Biochemist: What is the target, and where does the binder sit?

Structural biologist: It is an immunity 50 family protein from Burkholderiaceae, possibly a single domain of it. A 67-residue helical minibinder lies against its N-terminal loop, a short helix and neighboring strands.

Biochemist: Here is the target sequence: MNTHDRVMNPQALTSLYGDFPSLNGAELIDANFQCNEPLLTAKFVTREKPRASPKRWPQHYDEVIIELSFIGVRRLLFREWDYKNTIDRFELDFAGNRASVRISCESGAALEFLCDWMRIESVNYGLIGTP

And the starting binder: MSEEELKEEGFKLYMELIKLMDRKQGVDDSAIDEAQARKSFEIMVKDAGVERVMDMLKSWIAEKANQ

The two are predicted to dock like this:
Amino acid sequence: MNTHDRVMNPQALTSLYGDFPSLNGAELIDANFQCNEPLLTAKFVTREKPRASPKRWPQHYDEVIIELSFIGVRRLLFREWDYKNTIDRFELDFAGNRASVRISCESGAALEFLCDWMRIESVNYGLIGTP
Amino acid sequence: MSEEELKEEGFKLYMELIKLMDRKQGVDDSAIDEAQARKSFEIMVKDAGVERVMDMLKSWIAEKANQ
């Protein structure tokens, strides 16, 4: 089974990185849960540079901002959120009938859940120091 | 409409969404792996049924078209 089989639009990242970036060492900057769908949306900031940048991006940029949505979220655990949450380990496991997502941060923050699919909402460049 | 016809219509919506998102990023449409996209679409249909998948795709396309 391809690890991207439960990713609805994997080319949004694989066209840039060749594969899905690990997101270890990235910063988890936003998480929003809508329990009535259920849907979890999270934003990540990484300094891992793409192999190929989109033509419309500037030649020089500091980071990549990745927004992911997780659809069909169940058994959500969200604990120890802190001001800065650098990801120590970002784990996606697609081996079962559901995807398993486990994010652990250096701060002690953790985000864990099961989901049906992942959707790449957006991938954009970022500039450090912009408010 | 047969289940296979509905799945094919749904796959066309899925490809439309992927192309829309790729254009917003400036990614070349020719980089799309249609075989993998169909495999992912079939998993979505298996999990949720084609009608629900089509409803989600239509909603997504409308959302992305307005951004």

How are substitutions judged?

Structural biologist: All structures and changes in binding come from computational prediction, with nothing measured at the bench. Each design is compared with the template, the best binder so far.

Biochemist: What does Y14I+M21E+K39N do?

Structural biologist: In binder helix 1, Tyr14 touches target Met8 and hydrogen-bonds to its backbone, while Met21 rests on target Asn9. In helix 2, Lys39 forms a salt bridge with target Asp5. The modelled interaction gets weaker. No reliable pose emerges, and no single substitution can be blamed.

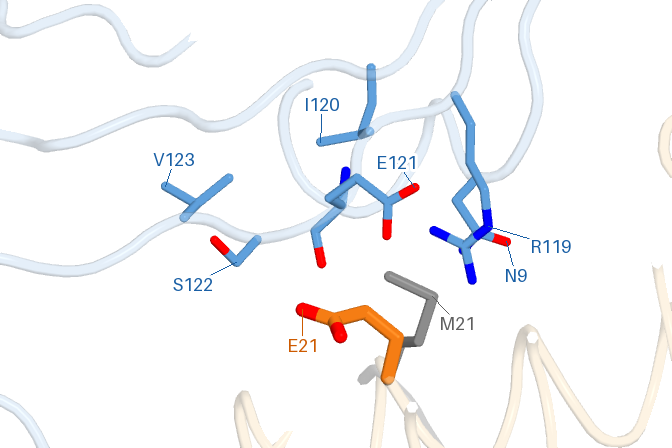
M21E near target Asn9, Arg119 and Glu121, with the old side chain gray, the new one orange and target residues blue. Throughout, dashed lines are the polar contacts of just the one model drawn; the text follows the consensus of the predictions, so the two can differ.

Biochemist: And M44R+D47S+R52E?

Structural biologist: Binder Met44 lies against target Trp117, which Arg52 only grazes, and Asp47 pairs with target Arg6. The result is a weaker modelled interaction, with uncertain placement. Losing a hydrophobic contact and a salt bridge together may be responsible.

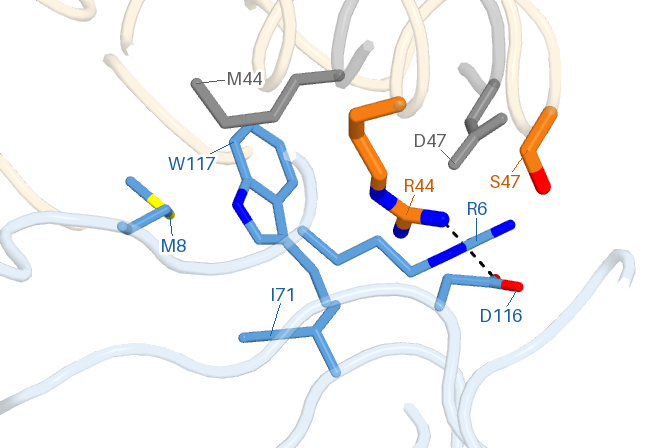
M44R+D47S near target Arg6, Met8 and Trp117.

Biochemist: What about Q25N alone?

Structural biologist: Gln25, ending binder helix 1, touches target Ala12 and hydrogen-bonds to its backbone. The modelled interaction gets much stronger, and this becomes the template. Asn25 sits against target Ser122, bonds to the backbone of target Val123 and makes a backbone hydrogen bond with target Arg56. Binder Val27 and Ala31 also meet target Gln11. The shorter amide apparently fits the strand better.

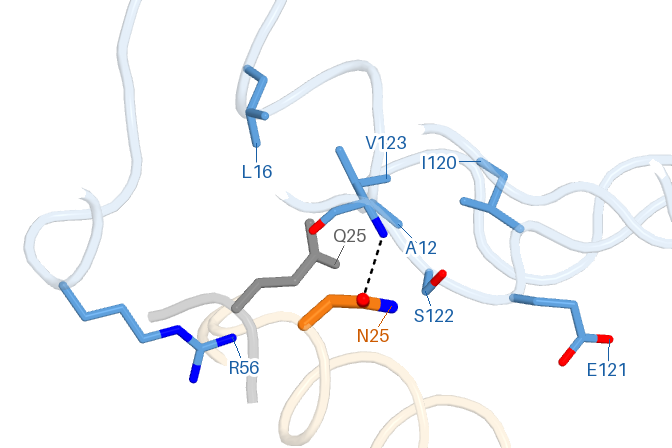
Q25N among target Ala12, Arg56, Ser122 and Val123.

Biochemist: How does I18K fare?

Structural biologist: Ile18, in helix 1, only brushes target Met8, Asn9 and Gln11. With lysine, the modelled interaction is far weaker. Lys18 hydrogen-bonds to target Gln11 and the Met8 backbone, but binder Asp22 and Ala31 lose Gln11. The new bonds may displace a better arrangement.

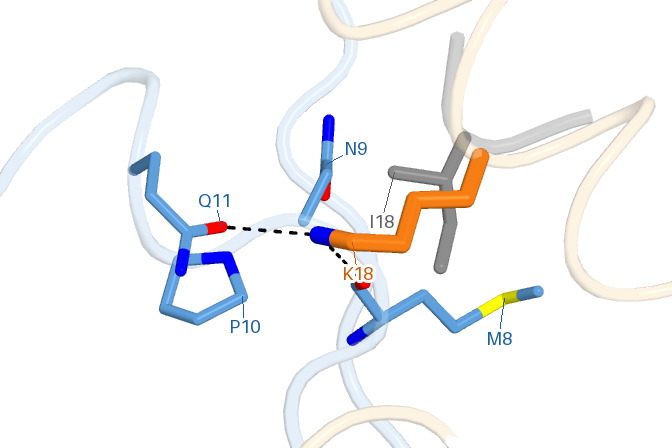
I18K beside target Met8, Asn9 and Gln11.

Biochemist: What happens with D22A+K24Y+L57M?

Structural biologist: Binder Asp22 hydrogen-bonds to target Gln11, Lys24 makes a backbone hydrogen bond with target Arg56, and Leu57 skims target Met8. The modelled interaction weakens sharply. Ala22 and Tyr24 make only glancing contacts, and Met57 has no lasting partner. The missing hydrogen bonds are a plausible cause.

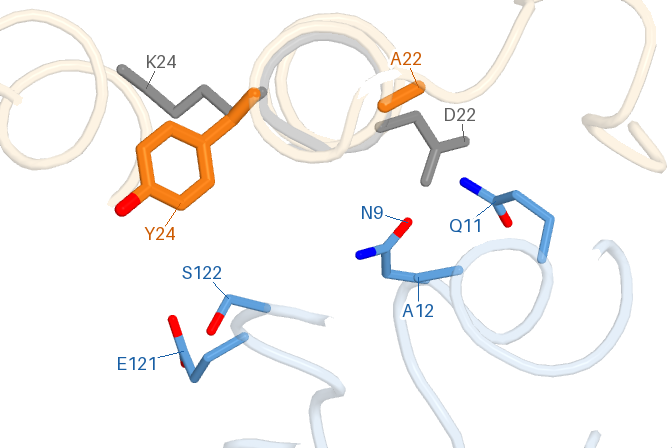
D22A+K24Y near target Gln11, Glu121 and Ser122.

Biochemist: And D47H+W60Q?

Structural biologist: Asp47 pairs with target Arg6 and hydrogen-bonds to Trp117, near the like-charged Asp116. Trp60, in binder helix 3, covers target Met8, Ile71 and Arg119. This gives a much weaker modelled interaction. His47 hydrogen-bonds to target Arg6 and the Asn97 backbone, and Gln60 to target Arg119. These bonds probably cannot replace a salt bridge and a broad aromatic surface.

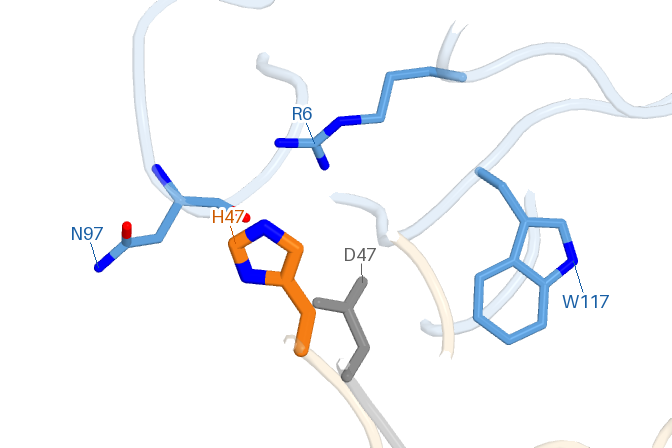
D47H beside target Arg6, Asn97 and Trp117.

Biochemist: What comes of D22S+A31L?

Structural biologist: Both Asp22 and the loop residue Ala31 touch target Gln11, the aspartate with a hydrogen bond. The modelled interaction gets stronger, so both substitutions join the template. Ser22 keeps that bond, while Leu31 hardly reaches the target. Binder Asn25 gains target Ala12 and a bond to the Glu121 backbone. A smaller, neutral residue at 22 may let the helix settle, though neither substitution is isolated.

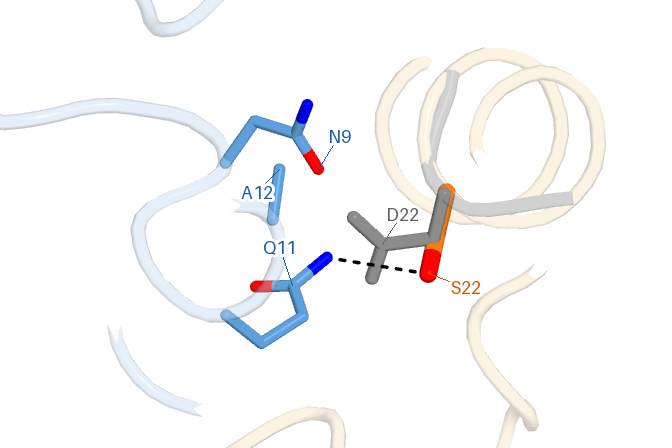
D22S beside target Asn9, Gln11 and Ala12.

Biochemist: How about N25M+D47E?

Structural biologist: Asn25 bonds to the target backbone at Glu121 and Val123, and Asp47 engages target Arg6 and Trp117. Here the modelled interaction weakens. Met25 lies against target Ala12, Ile120 and Ser122, but its side chain cannot reproduce the amide's hydrogen bonds. Glu47 keeps the salt bridge without the bond to target Trp117. Either loss could matter.

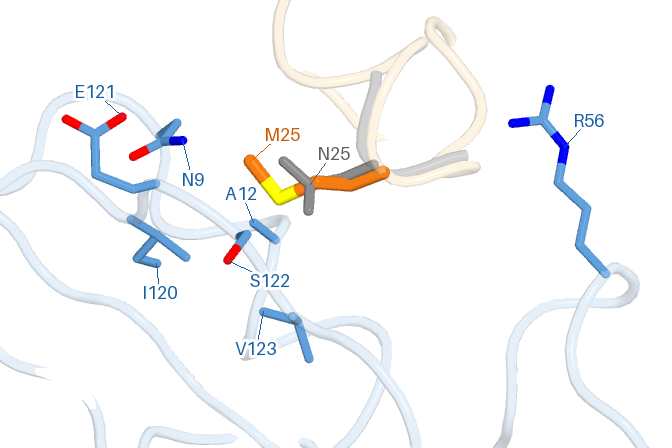
N25M among target Ala12, Ile120 and Ser122.

Biochemist: And I18N+W60Y?

Structural biologist: Ile18 now rests on target Asn9, and Trp60 on target Met8, Ile71 and Arg119. The modelled interaction becomes far weaker. Asn18 hydrogen-bonds to target Gln11 and Tyr60 to target Arg119, but the smaller ring misses target Ile71. Binder Asn25 also loses some strand contacts. Trading nonpolar surface for polar groups seems costly here.

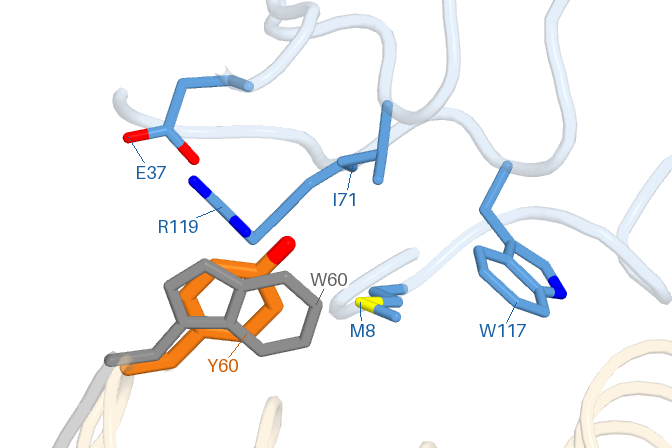
W60Y near target Met8, Ile71 and Arg119.

Biochemist: What does V50A do?

Structural biologist: Val50, in helix 3, has no persistent target contact. The modelled interaction is about the same, and the template stays. Ala50 has no partner either, which probably explains the indifference.

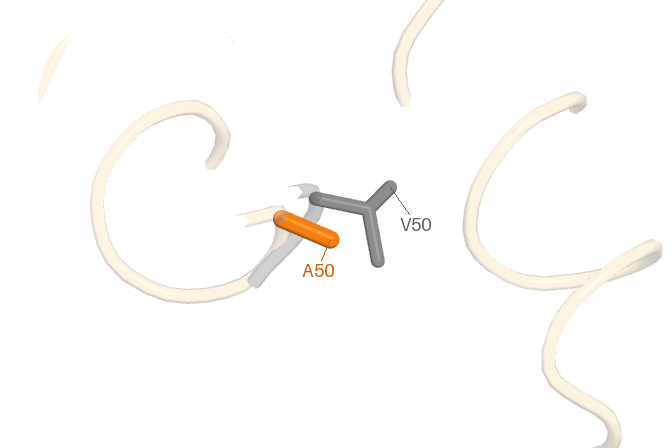
V50A, with no target residue close enough to draw.

Biochemist: What about L31I+D47T?

Structural biologist: Leu31 grazes target Gln11 and Ser15, while Asp47 pairs with target Arg6. A much weaker modelled interaction results. Ile31 meets target Gln11, but binder Ser22 and Val27 lose their contacts with it. Thr47 touches target Asp116 and Trp117 without a salt bridge. Disruption at either patch could be the cause.

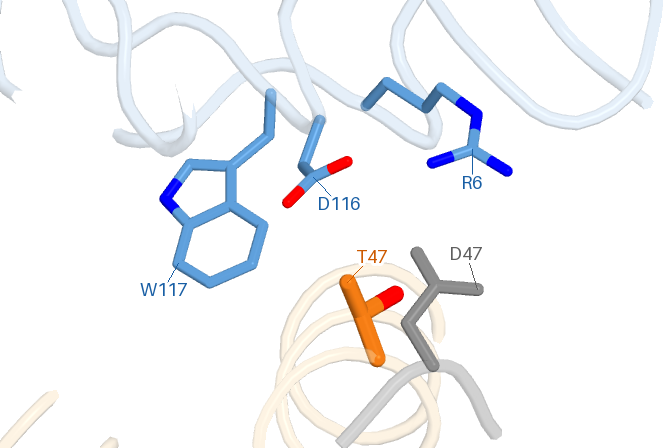
D47T beside target Arg6, Asp116 and Trp117.

Biochemist: And G26D?

Structural biologist: Gly26, in the binder's loop, scarcely reaches target Arg56. The modelled interaction is essentially unchanged, so the template keeps glycine. Asp26 touches target Pro54 and forms a salt bridge with Arg56, but binder Asn25 loses its backbone bond to that arginine. Gain and loss may cancel.

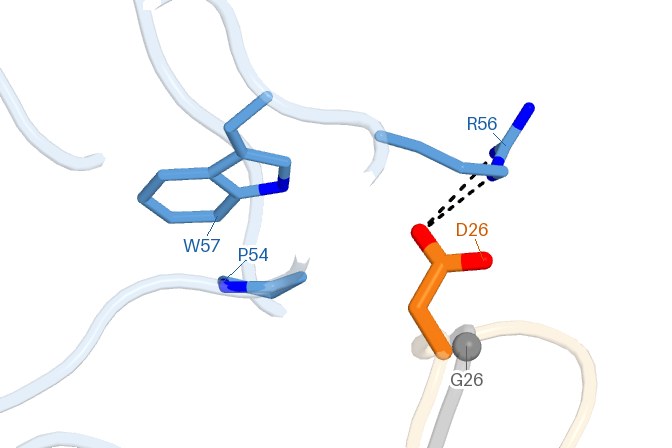
G26D near target Pro54, Arg56 and Trp57.

Biochemist: How does Y14D+S22Y fare?

Structural biologist: Tyr14 leans on target Met8, and Ser22 hydrogen-bonds to target Gln11. The modelled interaction gets far weaker, leaving no trustworthy pose. A charge beside methionine or crowding at position 22 might explain it.

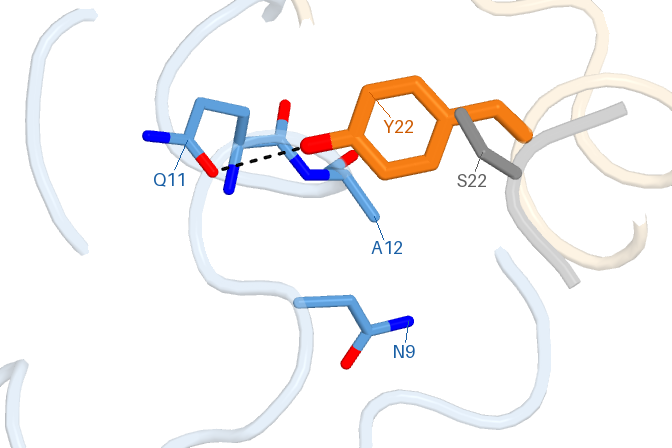
S22Y near target Asn9, Gln11 and Ala12.

Biochemist: What happens with A48S?

Structural biologist: Ala48, in helix 2, lightly touches target Trp117. The modelled interaction holds roughly steady, and the template is retained. Ser48 has no stable partner, while binder Ser40 and Ile43 pick up that tryptophan, suggesting position 48 is peripheral.

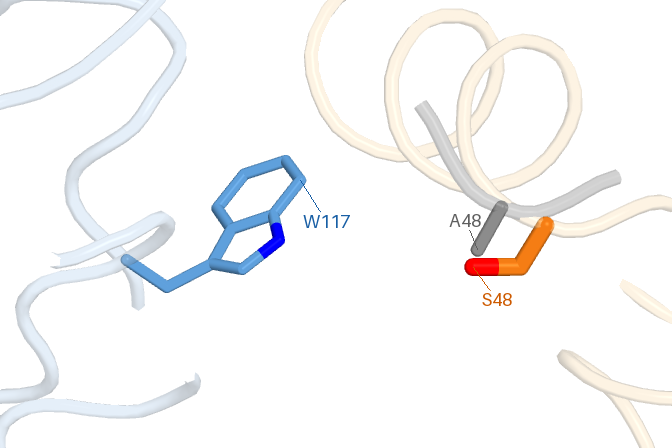
A48S beside target Trp117.

Biochemist: And I32R+K39E?

Structural biologist: The loop's Ile32 sits against target Gln11, and Lys39 against target Asp5. The modelled interaction weakens greatly. There is no dependable pose to interpret, but Glu39 could repel that aspartate, and Arg32 may fit poorly where a nonpolar side chain sits.

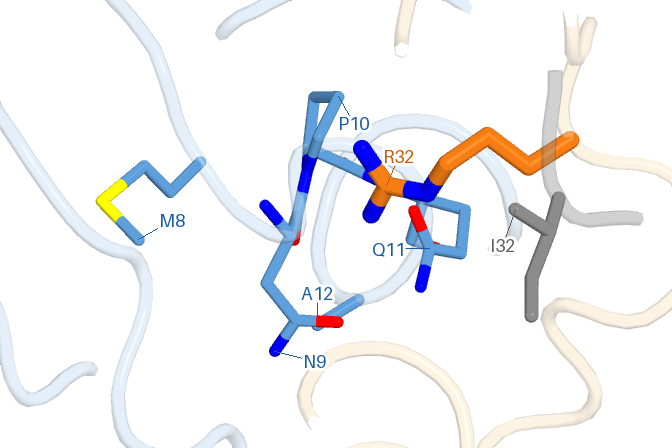
I32R laid onto the template's pose, near target Asn9, Pro10 and Gln11.

Biochemist: What about M21Q?

Structural biologist: Met21 now lies across target Arg119 and Glu121. With glutamine, the modelled interaction is much weaker. Gln21 bonds to the target backbone at Ile120 and Glu121, but binder Asn25 loses its bond there, and Ser22 its bond to target Gln11. The new amide may compete with its neighbors, whereas methionine simply fills space.

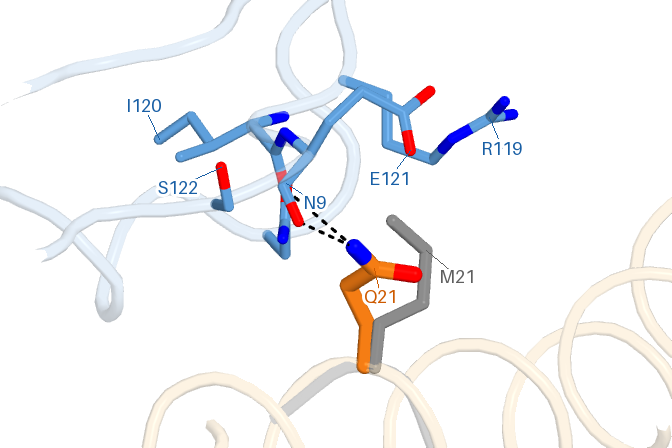
M21Q beside target Arg119, Ile120 and Glu121.

Biochemist: What comes of G26D+K39R+V53A?

Structural biologist: Gly26 skims target Arg56, Lys39 touches target Asp5, and Val53 in helix 3 has no regular partner. The modelled interaction strengthens, making this the template. Asp26 forms a salt bridge with target Arg56, as does Arg39 with target Asp5. Since G26D alone changes little, the gain likely needs Arg39, Ala53 or the combination, though Ala53 makes no steady contact.

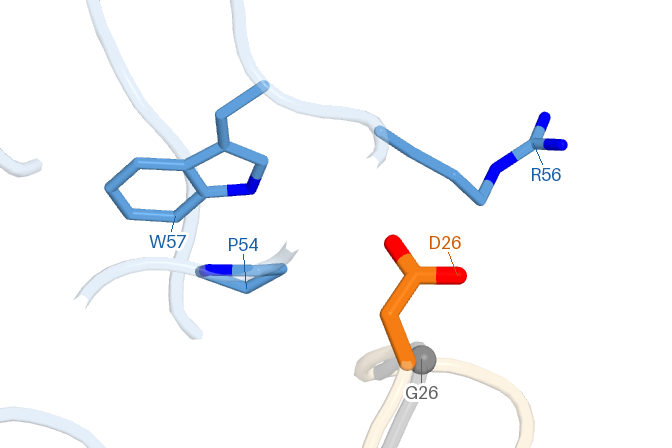
G26D beside target Pro54, Arg56 and Trp57.

Biochemist: And I43F+W60F?

Structural biologist: Ile43, in helix 2, contacts target Asp5, Arg6 and Trp117. Trp60 covers target Ile71 and Arg119 and hydrogen-bonds to Glu37. The modelled interaction gets much weaker. Phe43 loses target Trp117, and Phe60, lacking the indole nitrogen, loses the hydrogen bond. Shape and polarity seem to matter beyond hydrophobicity.

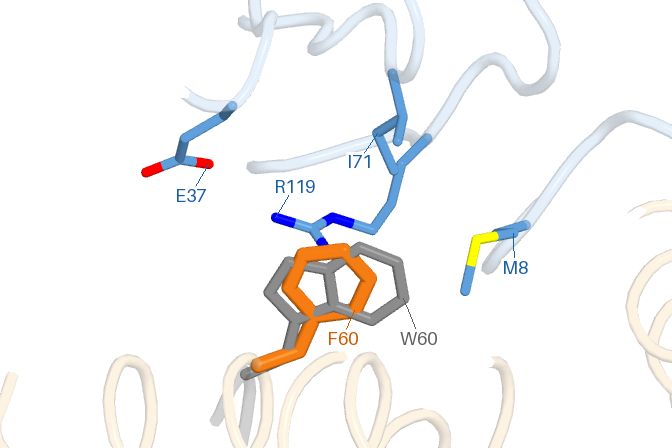
W60F near target Glu37, Ile71 and Arg119.

Biochemist: Which design is best overall?

Structural biologist: It is D22S+Q25N+G26D+A31L+K39R+V53A, with a confidently predicted interface and a much stronger modelled interaction than the starting binder. Its sequence is: MSEEELKEEGFKLYMELIKLMSRKNDVDDSLIDEAQARRSFEIMVKDAGVERAMDMLKSWIAEKANQ

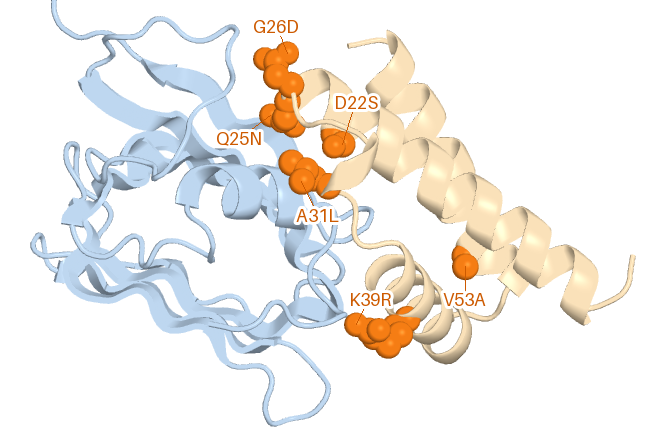
The final complex, with the target pale blue, the binder pale orange and side chains differing from the start as orange spheres.

Biochemist: So what does this target want from a binder?

Structural biologist: The predictions most clearly favor asparagine at binder position 25, bonding to the target's strand backbone, with nonpolar Ile18 and Met21 nearby. Single substitutions support each of these.

The other preferences rest on combined substitutions and modelled contacts. They favor a small hydrogen-bonding residue at 22 and nonpolar loop residues at 27 and 32, all around target Gln11. Binder Tyr14, Ile43 and Met44 cover the patch formed by target Met8 and Trp117, and Trp60 spans target Ile71 and Arg119. Charges are best matched, with Arg39 facing target Asp5 and Asp47 facing target Arg6. Asp26 pairs with target Arg56, though it adds little alone.

The predictions argue against lysine at 18 or glutamine at 21, where new hydrogen bonds come at the expense of existing contacts. They also favor leaving binder Tyr14, Asp47 and Trp60 intact: every design replacing one has a weaker modelled interaction, although each carries other substitutions too.